# A nanobody against ribosomal protein bS6

The target is bS6, a protein of the small ribosomal subunit, from an unclassified Nitrospinota bacterium. All structures and binding changes described here are computed from predicted interfaces, not measured.

Target sequence: MRPYESIFVLKPDLDEKKVDGQIEKVKEFIEKNGGKVITLEKWGKKKLAYIVKKNRFGIYVFIHFESEPALISNLQRNYKLNEDIIRYMTVLYKESAKKAAPEERASSGLQNAEGVTEAEDDMIEGAL

Starting nanobody: QVQLVESGGGLVQPGGRLRLSCAASGFNIGRSLIQWYRQSPGTERELVAAIAWSIGMPDYGDSVKGRFTISRDNAKTTVYLEMNSLKPEDTATYYCSASTASGTYWGRGTQVTVSS

Modelled complex:
């Protein structure tokens, strides 16, 4: 079991009930696939630095969980197939290895729900 | 007590560079989305750059992409905005914000003036 952190961004037009429903779907997916959710936080509706799937805003949800590495590709696919998730990123949590500067990783790109290649390794694209 | 304190603004000539700092205290910065905004008089605030502290995921507005870099110092709970190749249109008050589970917090801003 390794610690991971993930952000998924929901369409800005979802009401609170739908947001909570999407959050529960993600939690259930992780837990049913052998993961353990440690912390989940709603960060709220935020402006995006660029337009994503015709949205200027997105609802940010942060999740810290533990799982086997094999879950990560399945989680990323689950995000990709979800019409309400417009952007997502998952990284291995290494407190002592946090980057001091945002640099793009050579092997991965930032993922959006449409037209984005899945990125998976012990360091899912996190050049943010 | 949540605090965000921007610094590093000033007067600089076109083509110059500045490094803005946003010192954060009173919340878990590892569980936050940090954003830099800027605003000139008579305009709407423009989102310039963003980073989720522990995950990374830096994003930049089109007007600054390639010239600005957002980064952080693990030891100091500080987010930086490195601004290169500055232009007169970059003149603005720059604000740091932090979005957390408990809310969104703002700093007071720091002035950047780019003029010949």
């Amino acid at each position: 079991m390794r610690p991971y952190e993930s952000i998924f961004v929901l369409k800005p037009d979802l009401d609170e009930k739908k947001v909570d429903g999407q959050i529960e779907k993600v939690k259930e997916f992780i837990e049913k696939n052998g993961g353990k959710v440690i912390t989940l936080e709603k960060w709220g509706k935020k402006k995006l630095a660029y337009i994503v799937k015709k949205n200027r805003f997105g609802i940010y949800v942060f999740i810290h969980f533990e799982s086997e590495p094999a879950l990560i590709s399945n989680l990323q696919r689950n995000y990709k197939l979800n019409e309400d998730i417009i952007r997502y990123m998952t990284v291995l949590y290494k407190e002592s290895a946090k980057k001091a500067a945002p640099e793009e990783r050579a092997s991965s790109g930032l993922q959006n729900a449409e037209g984005v290649t899945e990125a998976e390794d012990d360091m899912i694209e996190g050049a943010l | 007590q949540v605090q965000l304190v921007e610094s590093g603004g000033g007067l600089v000539q076109p083509g110059g560079r500045l490094r803005l700092s946003c010192a954060a205290s009173g919340f878990n910065i590892g569980r936050s989305l940090i954003q830099w905004y800027r605003q000139s008089p008579g305009t709407e605030r423009e989102l310039v750059a963003a980073i989720a502290w522990s995950i990374g995921m830096p994003d930049y507005g089109d007007s600054v992409k390639g010239r600005f870099t957002i980064s952080r110092d693990n030891a100091k709970t500080t987010v930086y905005l490195e601004m290169n190749s500055l232009k007169p249109e970059d003149t603005a008050t720059y604000y740091c914000s932090a979005s957390t589970a408990s809310g969104t917090y703002w700093g007071r801003g720091t002035q950047v003036t780019v003029s010949s």

Residues are numbered sequentially along each chain, without an antibody numbering scheme. The nanobody sits mainly against the target's β-strands. In CDR1, Arg31 forms a salt bridge with target Glu41, Leu33 rests on target Trp43, Lys46 and Tyr60, and Gln35 hydrogen-bonds to the backbone of target Lys47. In CDR2, Ile55 and Met57 cover a largely hydrophobic patch around target Met89, while Asp59 pairs with target Arg87. CDR3 reaches target Glu41 and Lys46, and framework Leu47 lies against target Lys47, Leu48 and Ala49.

Every mutation is in the nanobody. Each variant is built on and compared with the template, the best design up to that point.

## 1. p.Ile55Tyr

Ile55 in CDR2 lies against target Glu5, Ser6, Ile7, Phe62, Met89 and Val91. With tyrosine here, the modelled interaction gets weaker, and the template stands.

The pose shifts. Tyr55 keeps only Val91 from that patch and hydrogen-bonds to the backbone of target Lys94. The long, polar-tipped ring appears to trade broad packing for a polar contact that does not repay the loss.

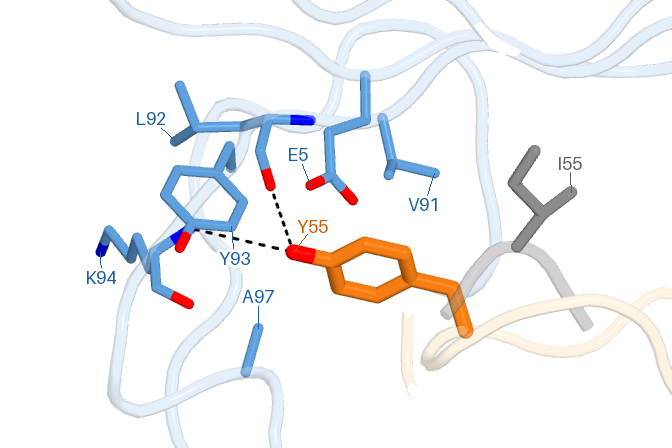
Close-up of p.Ile55Tyr near target Glu5, Val91 and Lys94, with the old side chain gray, the new one orange and target residues blue. In every panel, a dashed line is a polar contact in that particular model; some don't hold up in repeat predictions, and the text doesn't count them.

## 2. p.Ser54Tyr and p.Thr100Val

Ser54 in CDR2 hydrogen-bonds to target Glu5, while Thr100 in CDR3 only grazes target Lys42 and Trp43. The variant underperforms in silico, so neither mutation is kept.

Tyr54 rests on target Glu5, Tyr93 and Ala97 without the hydrogen bond, and Val100 hardly reaches Trp43. As the pose moves, Arg31 switches its hydrogen bond from target His64 to Thr39. Losing the serine's bond may be costly, but the mutations cannot be judged separately.

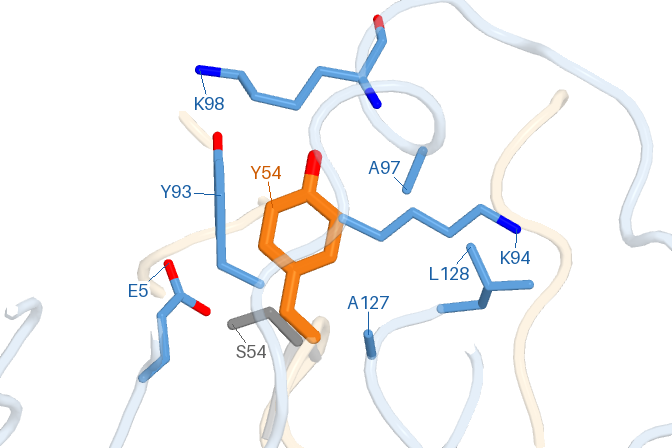
Position 54 in p.Ser54Tyr, with target Glu5, Tyr93 and Ala97.

## 3. p.Pro58Ile

Pro58 in CDR2 has no lasting contact with the target. On its replacement by isoleucine, computed binding goes up sharply, and this variant becomes the template.

The backbone of Ile58 hydrogen-bonds to target Arg87. In the adjusted pose, Ser54 reaches target Lys98, Met57 reaches target Tyr60 and Asp59 hydrogen-bonds to target Tyr50, though Arg31 loses its bond to target His64. Proline restricts the backbone and lacks an amide hydrogen, so the benefit probably comes from letting this segment settle against the target, more than from the isoleucine side chain.

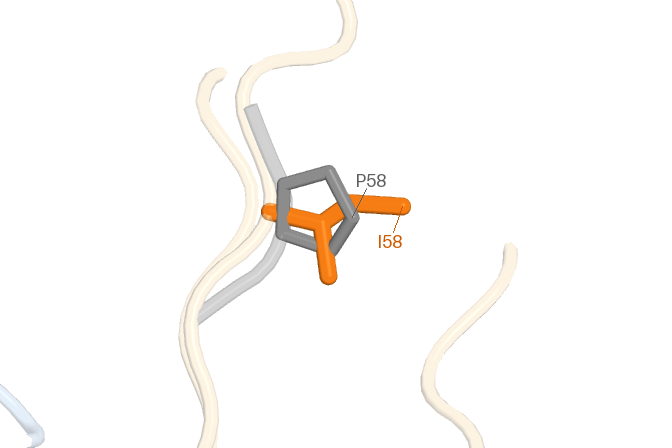
The p.Pro58Ile site, with no target residue near enough to be drawn.

## 4. p.Phe27Tyr and p.Ser32Tyr

Both positions lie in CDR1, where Phe27 makes no steady target contact and Ser32 just brushes target Trp43. Computed binding goes down, leaving the template unchanged.

Neither tyrosine adds a contact. Elsewhere, Asp59 and Ser99 lose their hydrogen bonds to target Tyr50 and Lys46, respectively, and Ala101 leaves target Glu41. The added bulk may disturb the loops indirectly.

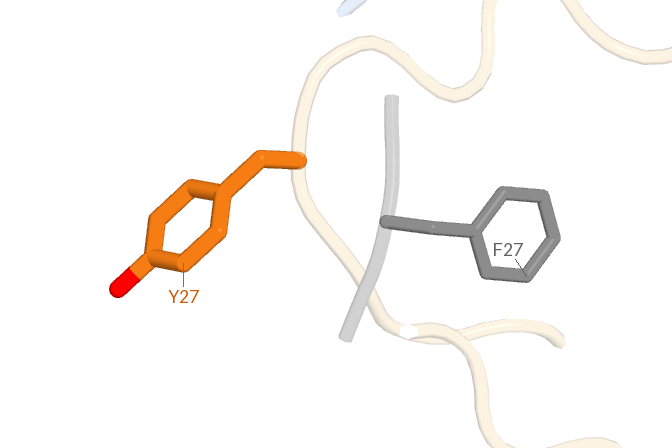
The p.Phe27Tyr site, where no target residue lies within drawing range.

## 5. p.Ile29Val and p.Ile55Val

Ile29 in CDR1 has no stable partner on the target, whereas Ile55 now contacts target Ser6, Ile7, Met89 and Val91. The doubly shortened variant outperforms the template in silico and replaces it.

Val29 likewise makes no steady contact. In a shifted pose, Val55 sits on target Glu5, Ile7, Met89 and Val91, and Ser54 leaves target Lys98. A compact branched side chain plausibly suits this patch, although an indirect contribution from position 29 cannot be excluded.

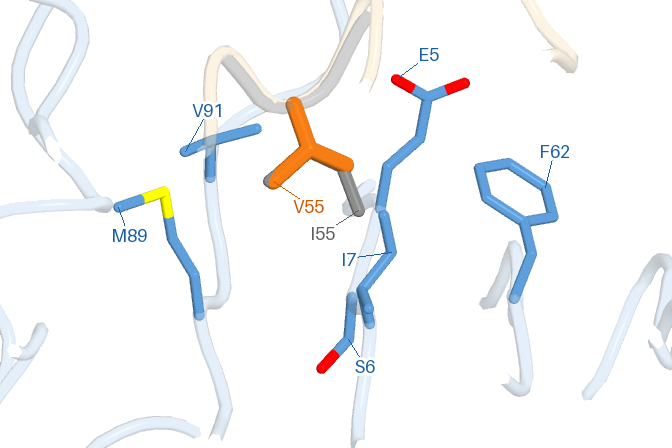
View of p.Ile55Val among target Glu5, Ser6, Ile7, Phe62, Met89 and Val91.

## 6. p.Thr104Asp

Thr104 in CDR3 hydrogen-bonds to target Lys46. With aspartate, computed binding stays about level, and the template retains threonine.

The pose shifts and Asp104 forms a salt bridge with the same lysine. Charged groups are costly to strip of water, which may cancel the added attraction.

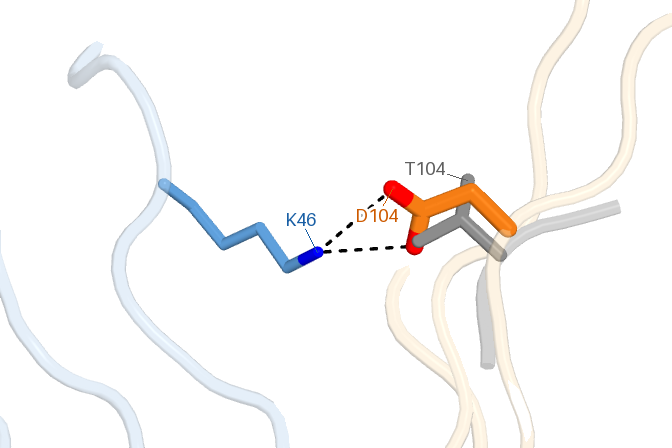
Position 104 in p.Thr104Asp, beside target Lys46.

## 7. p.Ser54Ala

This mutation removes the hydroxyl through which Ser54 bonds to target Glu5. The modelled interaction gets weaker, so the serine stays.

Ala54 touches target Phe62, and Val55 picks up target Ser6. These small packing gains apparently fail to replace the hydrogen bond in this template.

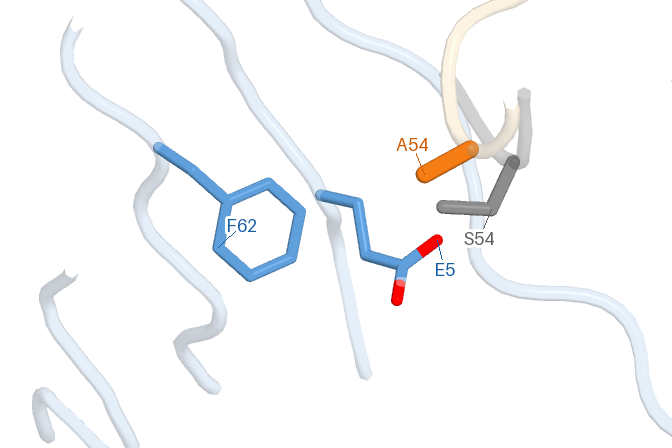
Close-up of p.Ser54Ala with target Glu5 and Phe62.

## 8. p.Leu33Ile and p.Ala101Thr

Leu33 in CDR1 nestles against target Trp43, Lys46 and Tyr60, and Ala101 in CDR3 touches target Glu41. The variant underperforms badly in silico and is dropped.

No reliable pose emerges, so new contacts cannot be assigned. Both replacements branch at the β-carbon and could crowd a close fit, but either or both may be responsible.

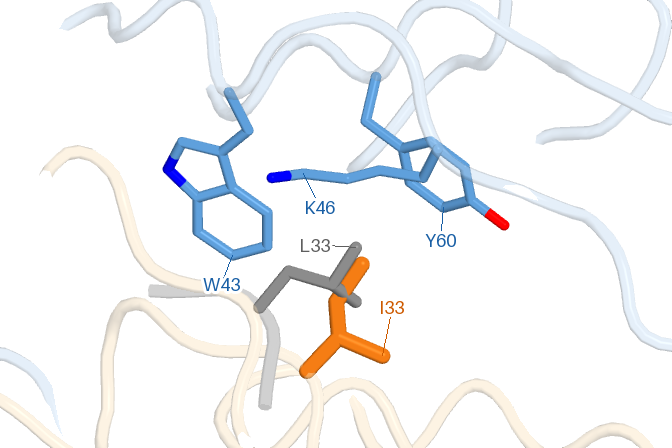
The p.Leu33Ile site with target Trp43, Lys46 and Tyr60.

## 9. p.Ser54Thr and p.Asp59Gln

Ser54 bonds to target Glu5. Asp59, also in CDR2, forms a salt bridge with target Arg87 and both rests on and hydrogen-bonds to target Tyr50. Computed binding goes down steeply, and the template holds.

The complex has no trustworthy predicted arrangement. Neutral glutamine cannot maintain a salt bridge, a plausible cause, though the extra methyl at position 54 may also matter.

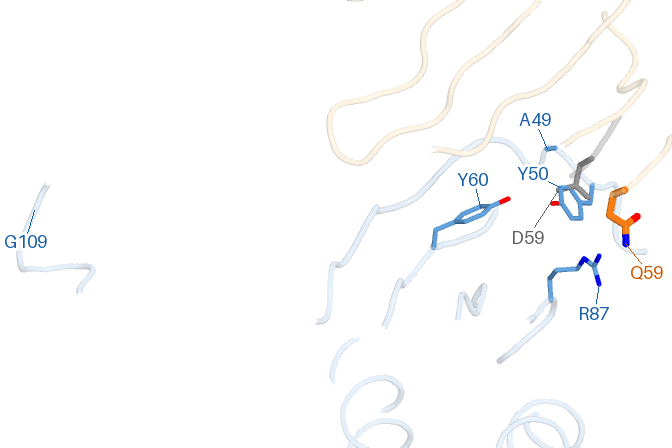
View of p.Asp59Gln with target Ala49, Tyr50, Tyr60 and Arg87.

## 10. p.Leu33Trp and p.Met57Lys

Leu33 contacts target Trp43, Lys46 and Tyr60, while Met57 in CDR2 spans target Ile7, Tyr60, Arg87 and Met89. The modelled interaction gets much weaker, and both mutations are discarded.

The placement of the nanobody is again uncertain. Tryptophan may be too large for the leucine's space, and lysine would bring a positive charge to a hydrophobic patch beside Arg87. Their effects cannot be separated.

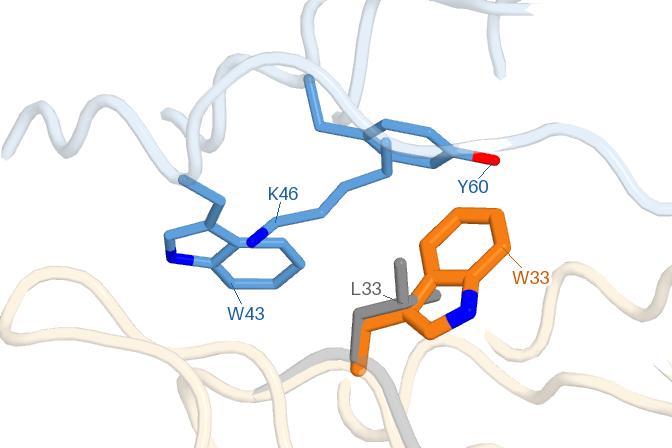
The p.Leu33Trp variant laid onto the template's pose, with target Trp43, Lys46 and Tyr60.

## 11. p.Ala52Val

Ala52 in CDR2 only just reaches target Ile7 and Trp43. With valine, the modelled interaction gets stronger, giving a new template.

Val52 packs against target Ile7, Trp43 and Tyr60. The pose shifts, Ser54 and Ser99 lose their hydrogen bonds to target Glu5 and Lys46, respectively, and Met57 leaves Tyr60. Filling a small hydrophobic hollow seems to outweigh these losses.

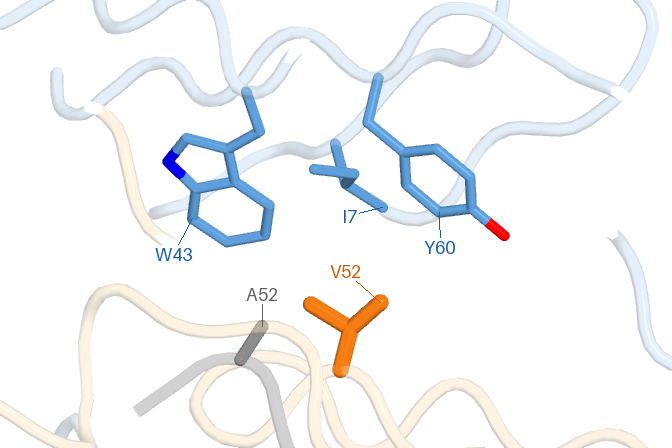
Position 52 in p.Ala52Val, facing target Ile7, Trp43 and Tyr60.

## 12. p.Val52Met

Methionine replaces the valine that sits among target Ile7, Trp43 and Tyr60. This variant underperforms by a wide margin in silico, so valine remains.

Met52 keeps Ile7 and Trp43 but misses Tyr60, and the altered pose takes Val55 off Ile7. Hydrogen bonds return from Arg31 to target His64 and from Ser54 to target Glu5, without rescuing the result. The longer side chain probably overfills the hollow.

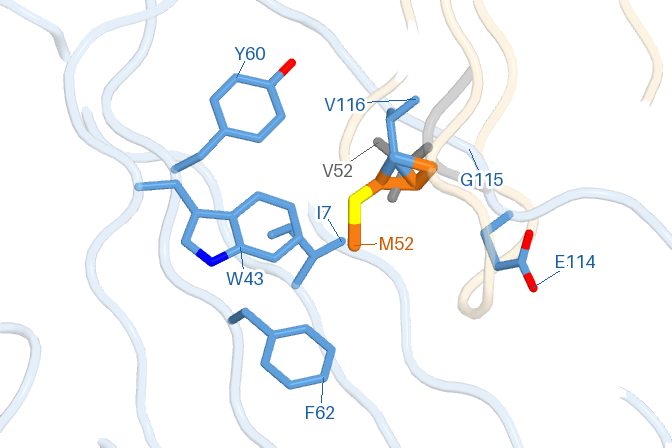
Close-up of p.Val52Met with target Ile7, Trp43, Tyr60 and Phe62.

## 13. p.Gly30His and p.Ser54Ala

Gly30 in CDR1 has no steady target contact, and Ser54 now merely skims target Glu5, Phe62 and Val91. Computed binding goes up, and both mutations enter the template.

In a shifted pose, His30 hydrogen-bonds to target Glu5 and lies against both Glu5 and Tyr93, roles that suit its polar, flat ring. Ala54 stays marginal. Unlike in variant 7, the serine has no hydrogen bond to lose, so alanine may cost little. Histidine is the likelier source of the gain, but is not tested alone.

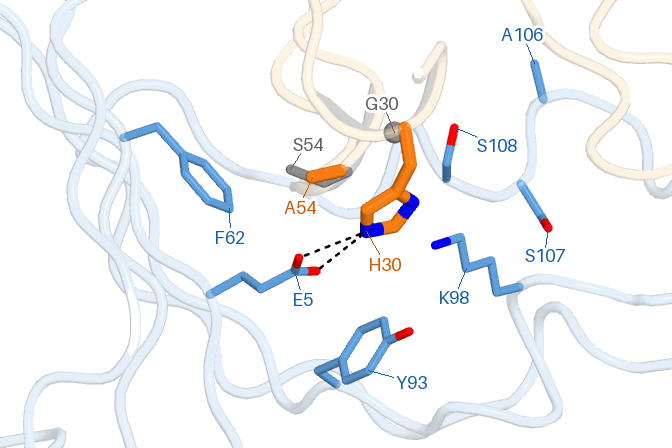
View of p.Gly30His and p.Ser54Ala with target Glu5, Phe62 and Tyr93.

## 14. p.Val52Leu

Leucine adds one carbon to the side chain contacting target Ile7, Trp43 and Tyr60. The modelled interaction gets far weaker, and the template keeps valine.

Leu52 touches the same residues, but the pose moves, separating Val55 from target Glu5 and Met57 from target Ile7. As with methionine, extra length seems to displace neighbouring parts of CDR2.

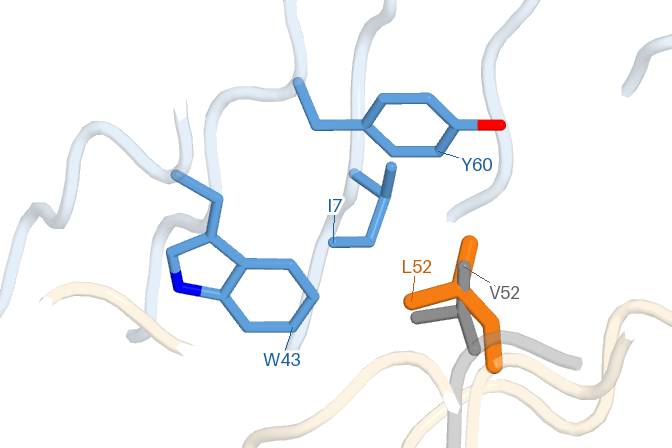
The p.Val52Leu site with target Ile7, Trp43 and Tyr60.

## 15. p.Arg31Tyr and p.Val55Phe

Arg31 forms a salt bridge with target Glu41, hydrogen-bonds to target His64 and lies along target Thr39 and Phe62. Val55 covers target Glu5, Ser6, Ile7, Met89 and Val91. Computed binding goes down heavily, and neither mutation is adopted.

Tyr31 retains only Phe62. Phe55 keeps the valine's partners and adds Phe62, but the pose shifts and Val52 loses target Tyr60, while Ser99 regains its bond to target Lys46. Loss of the arginine's polar network is a likely cause, and bulk at position 55 may contribute.

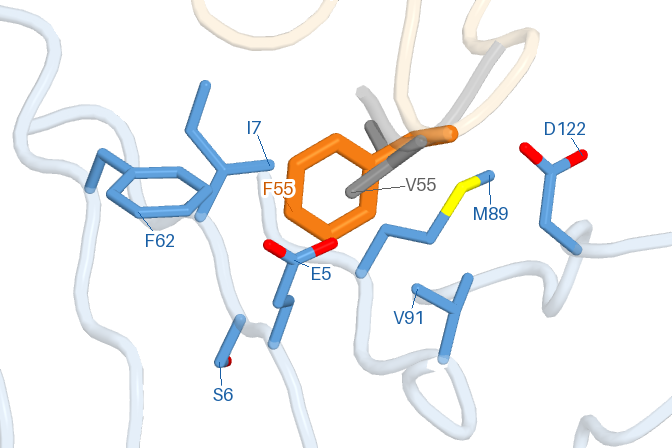
Position 55 in p.Val55Phe, with target Glu5, Ser6, Ile7, Phe62, Met89 and Val91.

## The resulting design

The best design is variant 13, carrying p.Ile29Val, p.Gly30His, p.Ala52Val, p.Ser54Ala, p.Ile55Val and p.Pro58Ile. It far outperforms the starting nanobody in silico, and its interface is predicted with confidence.

Final sequence: QVQLVESGGGLVQPGGRLRLSCAASGFNVHRSLIQWYRQSPGTERELVAAIVWAVGMIDYGDSVKGRFTISRDNAKTTVYLEMNSLKPEDTATYYCSASTASGTYWGRGTQVTVSS

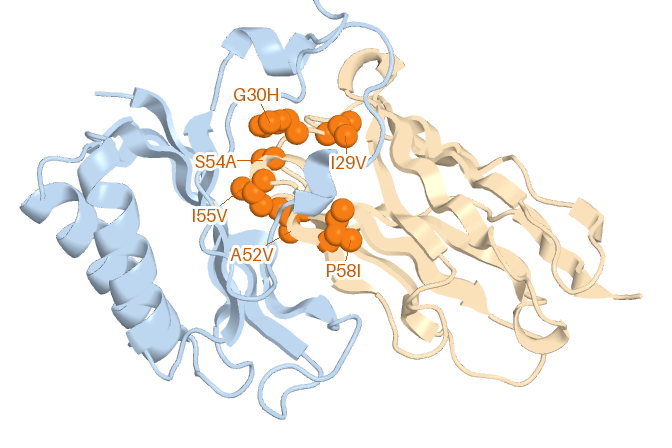
The whole final complex, with the target pale blue, the nanobody pale orange and side chains that differ from the start as orange spheres.

## What this target wants from a binder

The predictions favor closely fitted aliphatic side chains over target Ile7, Trp43, Tyr60, Met89 and Val91. Size matters most clearly at nanobody position 52, where valine beats the smaller alanine and the longer leucine and methionine. Position 55 appears to suit valine or isoleucine. Leu33 and Met57 are worth preserving, though their replacements are tested only alongside other mutations.

Around this core, the modelled interface favors complementary polar partners: Arg31 for target Glu41, Asp59 for target Arg87, and His30 for target Glu5 and Tyr93. Position 58 does better with isoleucine, whose backbone bonds to target Arg87, than with proline. Position 54 seems to prefer a small residue, with serine useful when it reaches Glu5. At position 104, threonine and aspartate serve target Lys46 about equally well.

The predictions argue against overfilling position 52 and, less conclusively, against aromatic rings at position 55 or loss of the charges at positions 31 and 59. A new contact does not guarantee stronger computed binding, especially when making it pushes neighbouring residues off the target.